# Study Guide: Sequence Changes in a Nanobody Against ComFB

The target is late competence development protein ComFB from Gammaproteobacteria; the sequence may be one domain of it: MKLDDDIHNYYEHLVLAHIAELKLPLANDEDYIADLCCLALNQLPPRYIRYEVDMSFYLAQSERQQMEMNTQDAVNKAIQFLAKKDNK

The starting binder is a nanobody, its residues counted straight along the chain: QVQLVETGGGLVQPGGSLRLSCAASGFGFLVLMMGWARQVPGKGLEWVSYIDFFGYKYYQDSVKGRFTISRDNAKSTVYLQMNSLKPEDTAVYYCATSKYYGPFFLDDVSWGQGTQVTVSS

A model of the two together, with the target as the first chain:
């Protein structure tokens, strides 16, 4: 079984959803979004799940809320890092 | 706000193939779940397939192995290749975007105008 068929790091979805909420000026720049995702995900512990299963069944509400907070923090730090790098 | 334009619908015989295209424009295309839903006569609206920025692809069980979703980020376009079509695939197919996945994909959706797919002898 390939890892990309059914197994997914749940933080990947949370990162994308949070970036969508932020409506960033560079949201259509593929290289920027890829860099942002990498920087955010490298701050987050992997949380693998299987998509054929109802994901709400596996996560307590307090864990989901904590993961969302962790995601917001990681994305915000990554944005700040990329903003400093662009001022080179 | 994403704007969506579908093409590629039509009439086809059972066992035939069609390719749907959805051109997206506007803000945030890359980070949204992009995909397709269909309005089946008498059964209401159901999601069909969607794809995310990382290239993960999701399919309803009834279309797995027959339909293939893909995206071309340079053209801001999502495609649905529909093979081995059956009469039960007859529906209006809508291009759709959402920040949600899985059972919540349809909860906050931007829609195209739809394209008719008819599969009959």
């Amino acid at each position: 079984m390939k890892l990309d068929d059914d197994i997914h790091n749940y933080y990947e979805h949370l990162v994308l959803a949070h970036i969508a909420e932020l409506k960033l000026p560079l949201a259509n720049d593929e290289d920027y979004i890829a860099d942002l995702c990498c920087l955010a995900l490298n701050q987050l512990p992997p949380r693998y799940i299987r998509y054929e299963v109802d994901m709400s069944f596996y996560l307590a509400q307090s864990e989901r809320q904590q993961m969302e907070m962790n995601t917001q923090d990681a994305v915000n730090k990554a944005i700040q890092f990329l903003a400093k790098k662009d001022n080179k | 706000q994403v704007q969506l334009v579908e093409t590629g619908g039509g009439l086809v015989q059972p066992g035939g193939s069609l390719r749907l295209s959805c051109a997206a424009s506007g803000f945030g295309f890359l980070v949204l779940m992009m995909g397709w839903a269909r309005q089946v006569p008498g059964k209401g609206l159901e999601w069909v397939s969607y794809i995310d920025f990382f290239g993960y692809k999701y399919y309803q069980d009834s279309v797995k192995g027959r339909f293939t979703i893909s995206r071309d980020n340079a053209k801001s376009t999502v495609y649905l290749q529909m093979n081995s079509l059956k009469p039960e695939d007859t529906a209006v197919y809508y291009c759709a975007t959402s920040k949600y996945y899985g059972p919540f994909f349809l909860d906050d959706v931007s829609w195209g105008q739809g394209t008719q797919v008819t599969v009959s002898s």

Every structure and every outcome below is computed, inferred from a structure prediction model's view of the interface, and none has been measured.

**1.** May one ask whether F29L in CDR1, made together with K99V in CDR3, is bad news for the predicted binding of the nanobody?

Result: Yes, it is predicted to be very bad news, and the starting design stays the best design so far. In that design, the binder's Lys99 forms a salt bridge with the target's Glu21, while Phe29 only grazes the target's Asn28. The candidate has no reliable predicted pose, so its new contacts cannot be read. A likely reason is that valine carries no charge to pair with Glu21, though the two changes are not separated.

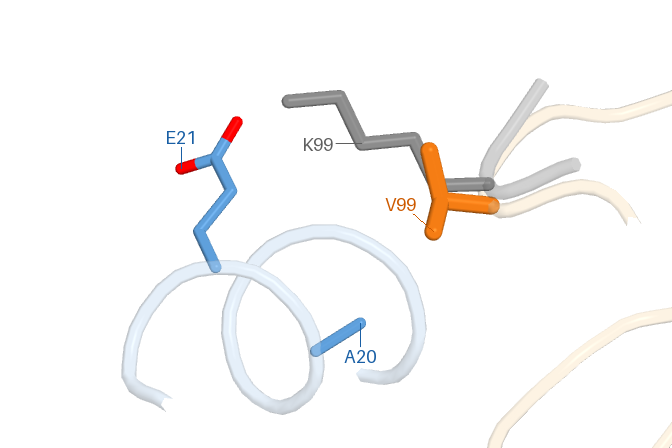
Close-up of K99V near the target's Ala20 and Glu21, with the old side chain gray, the new one orange and the target's residues blue. The close-ups each come from a single predicted structure, whose polar contacts are dashed; some don't hold up in repeat predictions, and the text doesn't count them.

**2.** Is the interaction with the target likely to be reinforced by V31L in CDR1 and F105D in CDR3?

Result: No, it is likely to be badly undermined, according to the prediction, and neither change is kept. The binder's Val31 sits against the target's Leu16, Ile19, Ala20 and Ile33, a greasy patch. Phe105 has no lasting contact with the target. The candidate yields no dependable pose, so the contacts do not show which change does the harm. Aspartate does put a charge where a greasy ring was, which may disturb the loop.

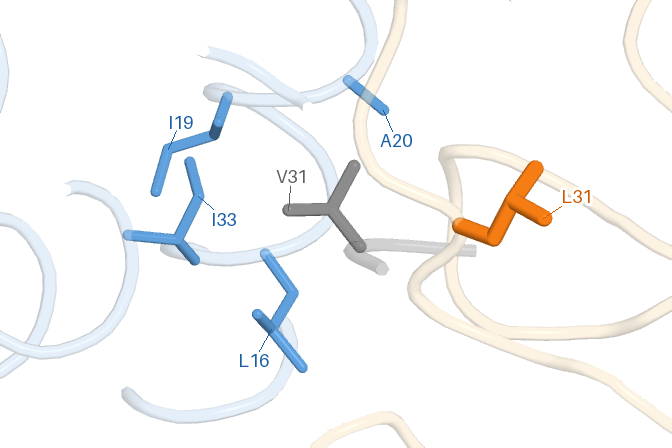
Close-up of V31L laid onto the earlier design's pose, with the target's Leu16, Ile19, Ala20 and Ile33.

**3.** Is it correct to say that the candidate with F27Q in CDR1 and Y56R in CDR2 outperforms the best design so far in predicted binding?

Result: Correct; it is predicted to outperform it, and both changes are carried forward. Phe27 lies against the target's Lys23 and Ala27. Gln27 keeps Ala27, and its side chain hydrogen-bonds to the backbone of the target's Leu24 and Pro25. Tyr56 touches His8 and hydrogen-bonds to Glu12 on the target; Arg56 keeps His8 and forms a salt bridge with Glu12. The binder's Phe29 also gains contact with Asn28. Opposite charges meeting at Glu12 plausibly help, but the pair is scored as one.

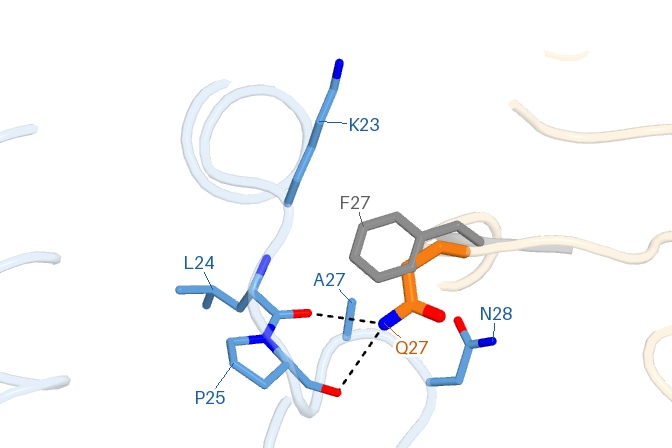
Close-up of F27Q with the target's Lys23, Leu24, Pro25, Ala27 and Asn28.

**4.** Would F53D and R56D, both in CDR2, be bad news for the predicted binding of the nanobody?

Result: Yes, very bad news by the prediction, and the best design so far is unchanged. Its Phe53 covers the target's Leu16, Glu30, Ile33, Ala34 and Cys37, while Arg56 touches His8 and pairs with Glu12. With both replaced, no trustworthy pose remains. The likely reason is charge: one aspartate faces a largely greasy patch, and the other would meet Glu12 with a like charge.

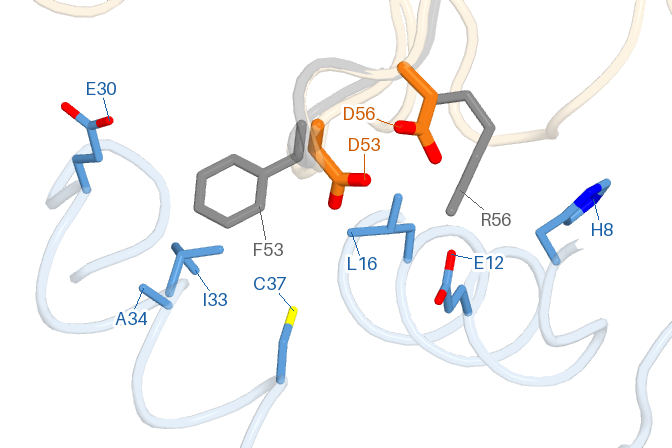
Close-up of F53D and R56D laid onto the earlier design's pose, with target residues including His8, Glu12, Leu16 and Ile33.

**5.** Is the interaction with the target likely to be reinforced by R56Y in CDR2 and G102S in CDR3?

Result: No, it is likely to be undermined, according to the prediction, so Arg56 and Gly102 stay. Tyr56 still reaches the target's His8 and Glu12 and hydrogen-bonds to Glu12, but the salt bridge is gone. Gly102 loses its backbone hydrogen bond to the target's Tyr51, and Ser102 finds no stable contact in exchange. The lost charge pairing may account for part of the drop; the share of each change is unknown.

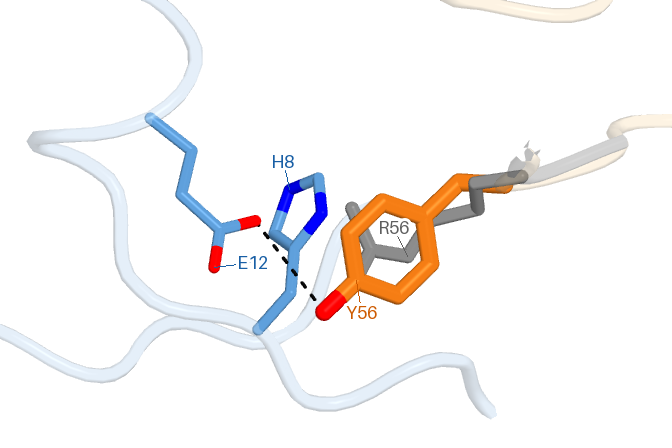
Close-up of R56Y with the target's His8 and Glu12.

**6.** Is it correct to say that the candidate with D52I and F53I, neighbors in CDR2, outperforms the best design so far in predicted binding?

Result: Incorrect; it is predicted to underperform by a wide margin, and neither isoleucine is kept. Ile53 holds on to the target's Leu16 and Ile33 but gives up the Glu30, Ala34 and Cys37 that Phe53 also covers. Position 52 makes only slight contact before and after. In CDR1, Leu30 gains Ile33, while Gly26 and Gln27 each lose a hydrogen bond and Phe29 loses Asn28. Isoleucine probably cannot cover the area that the flat phenylalanine ring does.

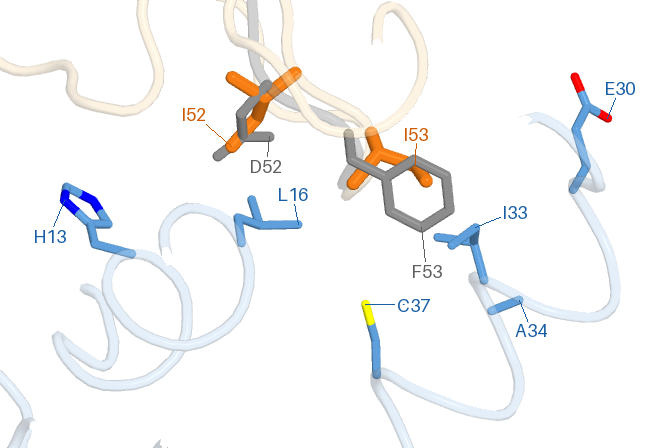
Close-up of F53I and D52I with target residues including His13, Leu16, Ile33 and Cys37.

**7.** Might F53M in CDR2, joined by P103G in CDR3, be bad news for the predicted binding of the nanobody?

Result: Yes, it is predicted to be bad news, and the best design so far keeps its place. Met53 touches only the target's Leu16 and Ile33, where Phe53 also meets Glu30, Ala34 and Cys37. Residue 103 has no lasting target contact in either form. Leu30 gains Ile33 and Lys99 gains closer contact with Glu21, but Gln27 loses its hydrogen bond to the backbone of Leu24. Methionine is greasy but has no aromatic ring, which may explain the narrower coverage.

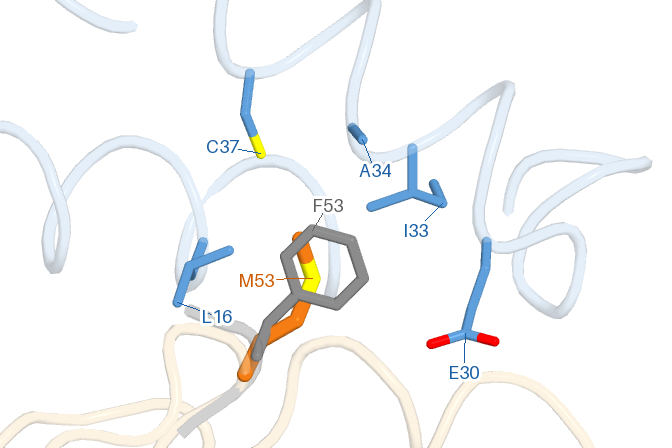
Close-up of F53M with the target's Leu16, Glu30, Ile33, Ala34 and Cys37.

**8.** Is the interaction with the target likely to be reinforced by Q27F and V31L, both in CDR1?

Result: No, the prediction has it badly undermined, and both changes are dropped. Phe27 gives up the hydrogen bonds to the backbone of the target's Leu24 and Pro25, though it touches both residues along with Lys23 and Ala27. Leu31 keeps Ile19, Ala20 and Ile33 but loses Leu16. Elsewhere, the binder's Tyr58 loses contact with the target's Tyr51. The missing greasy contact with Leu16 is one plausible cause, though this candidate alone cannot separate the two changes.

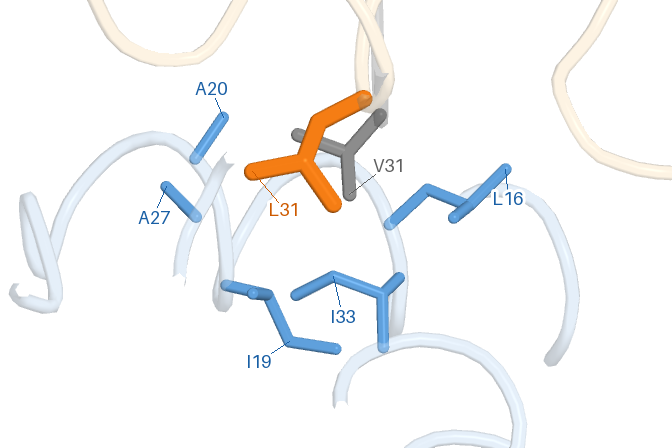
Close-up of V31L with the target's Leu16, Ile19, Ala20, Ala27 and Ile33.

**9.** Is it correct to say that the candidate with V31I in CDR1 and K99M in CDR3 outperforms the best design so far in predicted binding?

Result: Incorrect; it is predicted to underperform, and Val31 and Lys99 remain. Ile31 touches the same four target residues as Val31: Leu16, Ile19, Ala20 and Ile33. Met99 rests against Ala20 instead of forming the salt bridge with Glu21. Since the contacts at position 31 are unchanged, the lost charge pairing is the more visible cause, but the pair was not split.

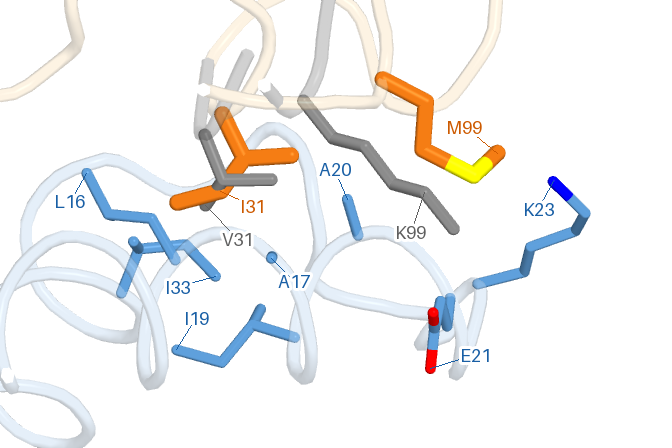
Close-up of V31I and K99M with target residues including Leu16, Ala20, Glu21 and Ile33.

**10.** Would it be bad news for the predicted binding of the nanobody to make D52Y in CDR2 and K99T in CDR3?

Result: Yes, very bad news by the prediction, and the best design so far stands. Tyr52 does gain contact, settling against the target's His13 and Leu16, which Asp52 only brushes. Thr99, however, touches Ala17 and has no salt bridge with Glu21. Phe53 also loses Glu30, and Gln27 loses its hydrogen bond to the backbone of Pro25. The uncharged threonine probably costs more than the tyrosine brings, although the changes are tested only together.

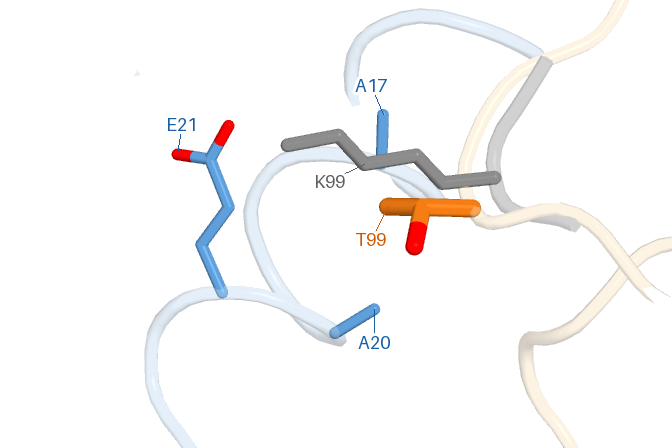
Close-up of K99T with the target's Ala17, Ala20 and Glu21.

**11.** Is the interaction with the target likely to be reinforced by Q27F in CDR1 and Y101F in CDR3?

Result: No, it is likely to be left about as it is, according to the prediction, and the best design so far is retained. Phe27 trades Gln27's hydrogen bonds to the backbone of the target's Leu24 and Pro25 for added contact with Lys23. Phe101 keeps His13 and Tyr51 and adds His8. An aromatic ring is present at position 101 either way, which may be why so little shifts there. Small opposing effects could also be cancelling out.

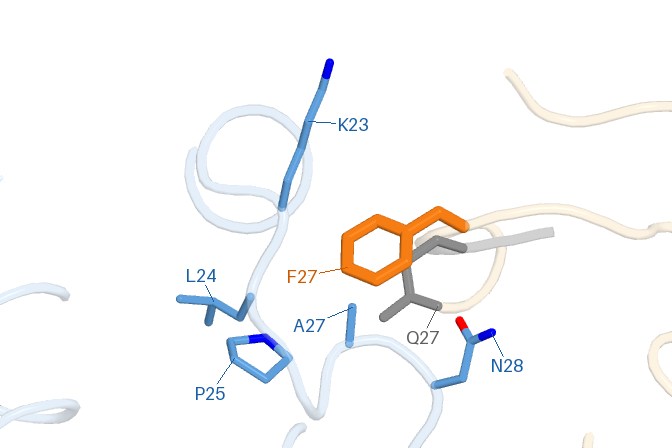
Close-up of Q27F with the target's Lys23, Leu24, Pro25, Ala27 and Asn28.

**12.** Is it correct to say that the candidate with F29W in CDR1 and F53R in CDR2 outperforms the best design so far in predicted binding?

Result: Incorrect; it is predicted to underperform by a wide margin, and both phenylalanines stay. Phe29 contacts the target's Asn28, and Phe53 spreads over Leu16, Glu30, Ile33, Ala34 and Cys37. No pose of the candidate can be relied on. Arginine's charge probably suits that mostly greasy patch poorly, even with Glu30 at hand, but the part played by the tryptophan is unknown.

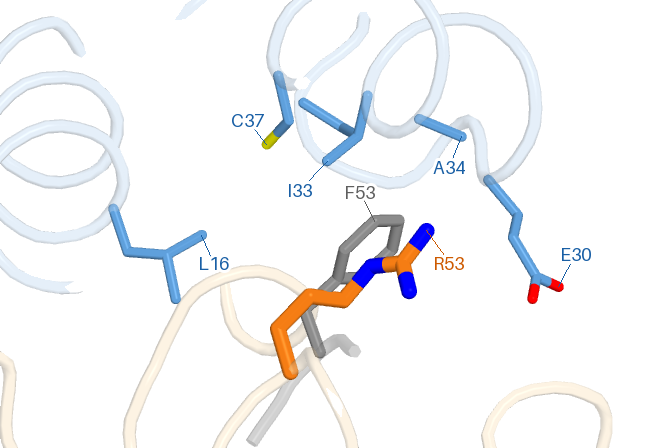
Close-up of F53R with the target's Leu16, Glu30, Ile33, Ala34 and Cys37.

**13.** Could L30F in CDR1, with Y101F in CDR3, be bad news for the predicted binding of the nanobody?

Result: Yes, it is predicted to be bad news, and neither change is adopted. Both new side chains keep the old contacts: residue 30 with the target's Asn28 and Glu30, and residue 101 with His13 and Tyr51. The losses are nearby, where Gln27 drops its hydrogen bonds to the backbone of Leu24 and Pro25, and Phe29 leaves Asn28. The binder's Asp52 also ends up close to the target's Glu12, and the repulsion of like charges may contribute.

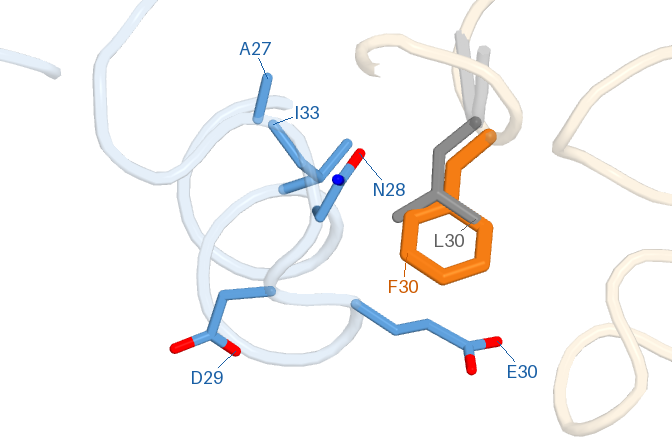
Close-up of L30F with target residues including Asn28, Asp29, Glu30 and Ile33.

**14.** Is the interaction with the target likely to be reinforced by G28I in CDR1 and F54G in CDR2?

Result: No, it is likely to be badly undermined, by the prediction, and the best design so far is kept. Its Gly28 makes a backbone hydrogen bond to the target's Asn28, and Phe54 lies against Glu12, Leu16, Cys37 and Leu41. The candidate has no pose worth reading. Glycine has no side chain to replace the greasy ring at position 54, a probable reason, though the bulk added at position 28 may also matter.

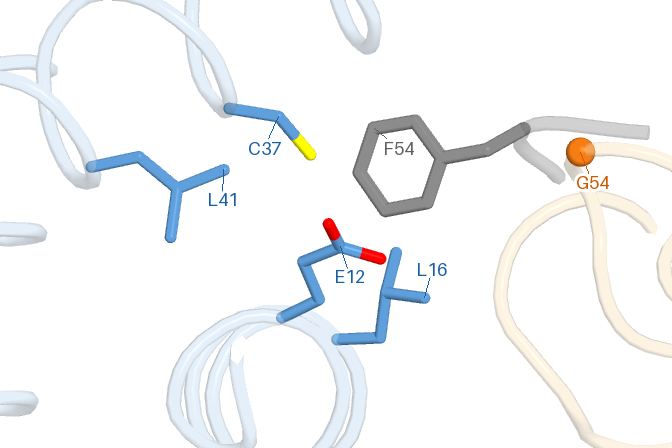
Close-up of F54G with the target's Glu12, Leu16, Cys37 and Leu41.

**15.** Is it correct to say that the candidate with G102L and F104R, both in CDR3, outperforms the best design so far in predicted binding?

Result: Correct; it is predicted to outperform it, and both changes are carried forward. The direct contacts do not readily explain why. Leu102 loses the backbone hydrogen bond to the target's Tyr51 and merely brushes that residue. Phe104 has slight contact with Ser56, and Arg104 has none that lasts. The visible gain is at Lys99, which now lies against Ala20 and Glu21, so a subtle shift of the loop may be involved.

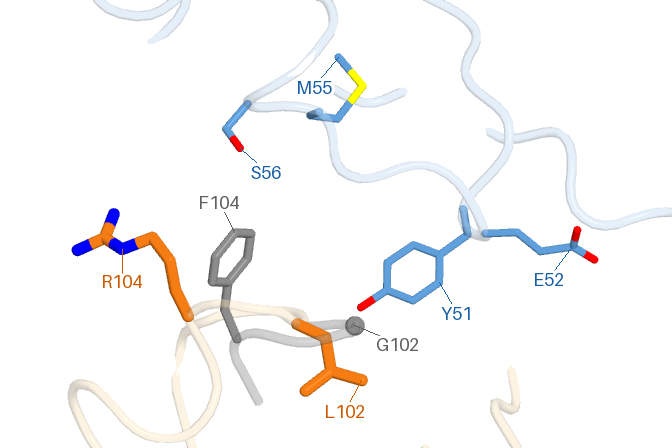
Close-up of G102L and F104R with the target's Tyr51, Glu52, Met55 and Ser56.

**16.** Is R56T in CDR2, along with K99R in CDR3, bad news for the predicted binding of the nanobody?

Result: Yes, very bad news by the prediction, and Arg56 and Lys99 stay. Arg56 touches the target's His8 and pairs with Glu12; Lys99 touches Ala20 and Glu21 and pairs with Glu21. The candidate gives no pose to trust. Threonine has no charge to offer Glu12, which is a likely part of the cause. K99R keeps the positive charge, so whether it does harm remains open.

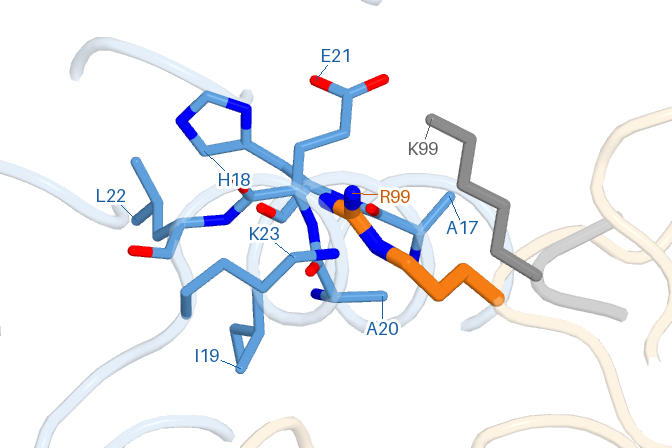
Close-up of K99R laid onto the earlier design's pose, with target residues including Ala17, Ala20 and Glu21.

**17.** Is the interaction with the target likely to be reinforced by L30G in CDR1 and F54Y in CDR2?

Result: No, the prediction has it badly undermined, and the best design so far is unchanged. Leu30 rests on the target's Asn28 and Glu30, and Phe54 on Glu12, Leu16, Cys37 and Leu41. Once more, the candidate's pose is too uncertain to read. Glycine removes the whole side chain at position 30, while tyrosine brings a polar group to a largely greasy site. Either could plausibly hurt, and nothing here separates them.

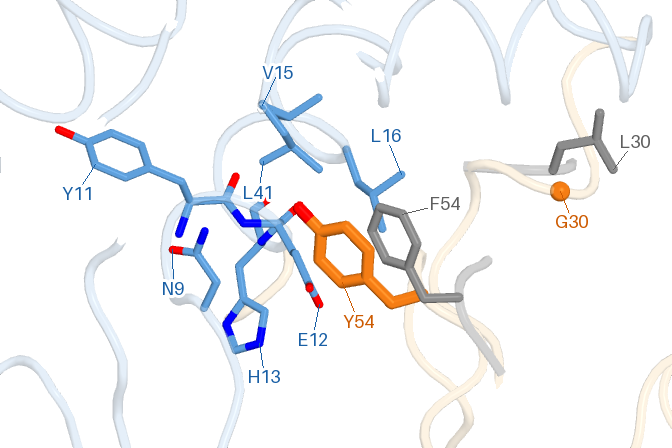
Close-up of F54Y and L30G laid onto the earlier design's pose, with target residues including Glu12, His13, Leu16 and Leu41.

**18.** Is it correct to say that the candidate with D52N and Y58R, both in CDR2, outperforms the best design so far in predicted binding?

Result: Correct; it is predicted to outperform it, and both changes are carried forward. Asn52 touches the target's Leu16, as Asp52 does. Arg58 stays against Tyr51, as Tyr58 does, and its side chain adds a hydrogen bond to the Tyr51 backbone. That polar contact may help, even though Gln27 loses its hydrogen bond to Pro25 and its contact with Ala27. The credit still belongs to the pair.

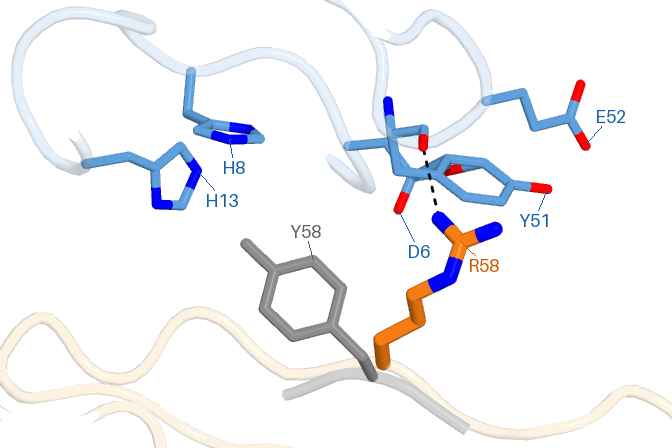
Close-up of Y58R with target residues including His8, His13, Tyr51 and Glu52.

The last candidate is the best design overall. It is predicted to be far better than the starting design, and it carries F27Q, D52N, Y56R, Y58R, G102L and F104R: QVQLVETGGGLVQPGGSLRLSCAASGQGFLVLMMGWARQVPGKGLEWVSYINFFGRKRYQDSVKGRFTISRDNAKSTVYLQMNSLKPEDTAVYYCATSKYYLPRFLDDVSWGQGTQVTVSS

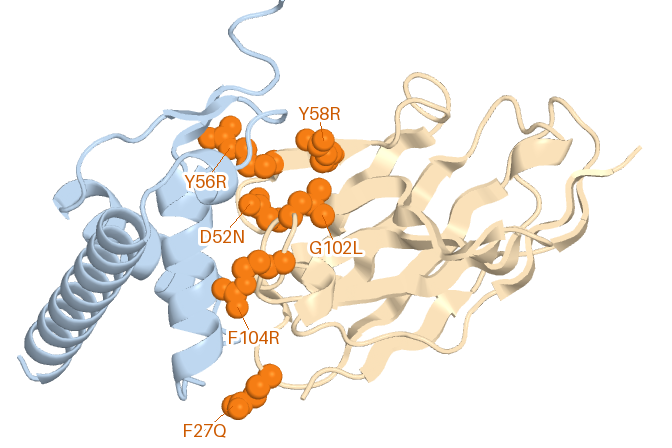
The whole final complex, with the target pale blue, the binder pale orange and the side chains that differ from the start shown as orange spheres.

## What this target wants from a binder

The predictions favor a greasy center with positive charges around it. Phe53 and Phe54 of CDR2 and Val31 of CDR1 cover the target's Leu16, Ile33, Cys37 and their neighbors. At position 53, aspartate, isoleucine, methionine and arginine all appear in weaker candidates, so a broad aromatic ring looks best there. Phe54 has no successful substitute either, with glycine and tyrosine both in failing pairs. At position 31, leucine and isoleucine bring no gain. Every one of these tests had a partner change, so the lessons are strong hints rather than proof.

Around that center, the target's acidic residues favor positive partners: Arg56 for Glu12 and Lys99 for Glu21. Tyrosine, aspartate and threonine at position 56 all accompany losses, as do valine, methionine, threonine and even arginine at position 99. Arg58 appears useful beside Tyr51. At position 52, the small, polar asparagine sits in a better candidate, while the bulkier isoleucine and tyrosine sit in much weaker ones.

Position 27 seems more forgiving, since glutamine and phenylalanine rank about equally when Y101F comes along. The gain linked to Leu102 and Arg104 is best copied as a pair, because the contacts do not explain it.

What the predictions advise against is putting a charge into the greasy center, trimming its rings, or removing the positive charges that face Glu12 and Glu21.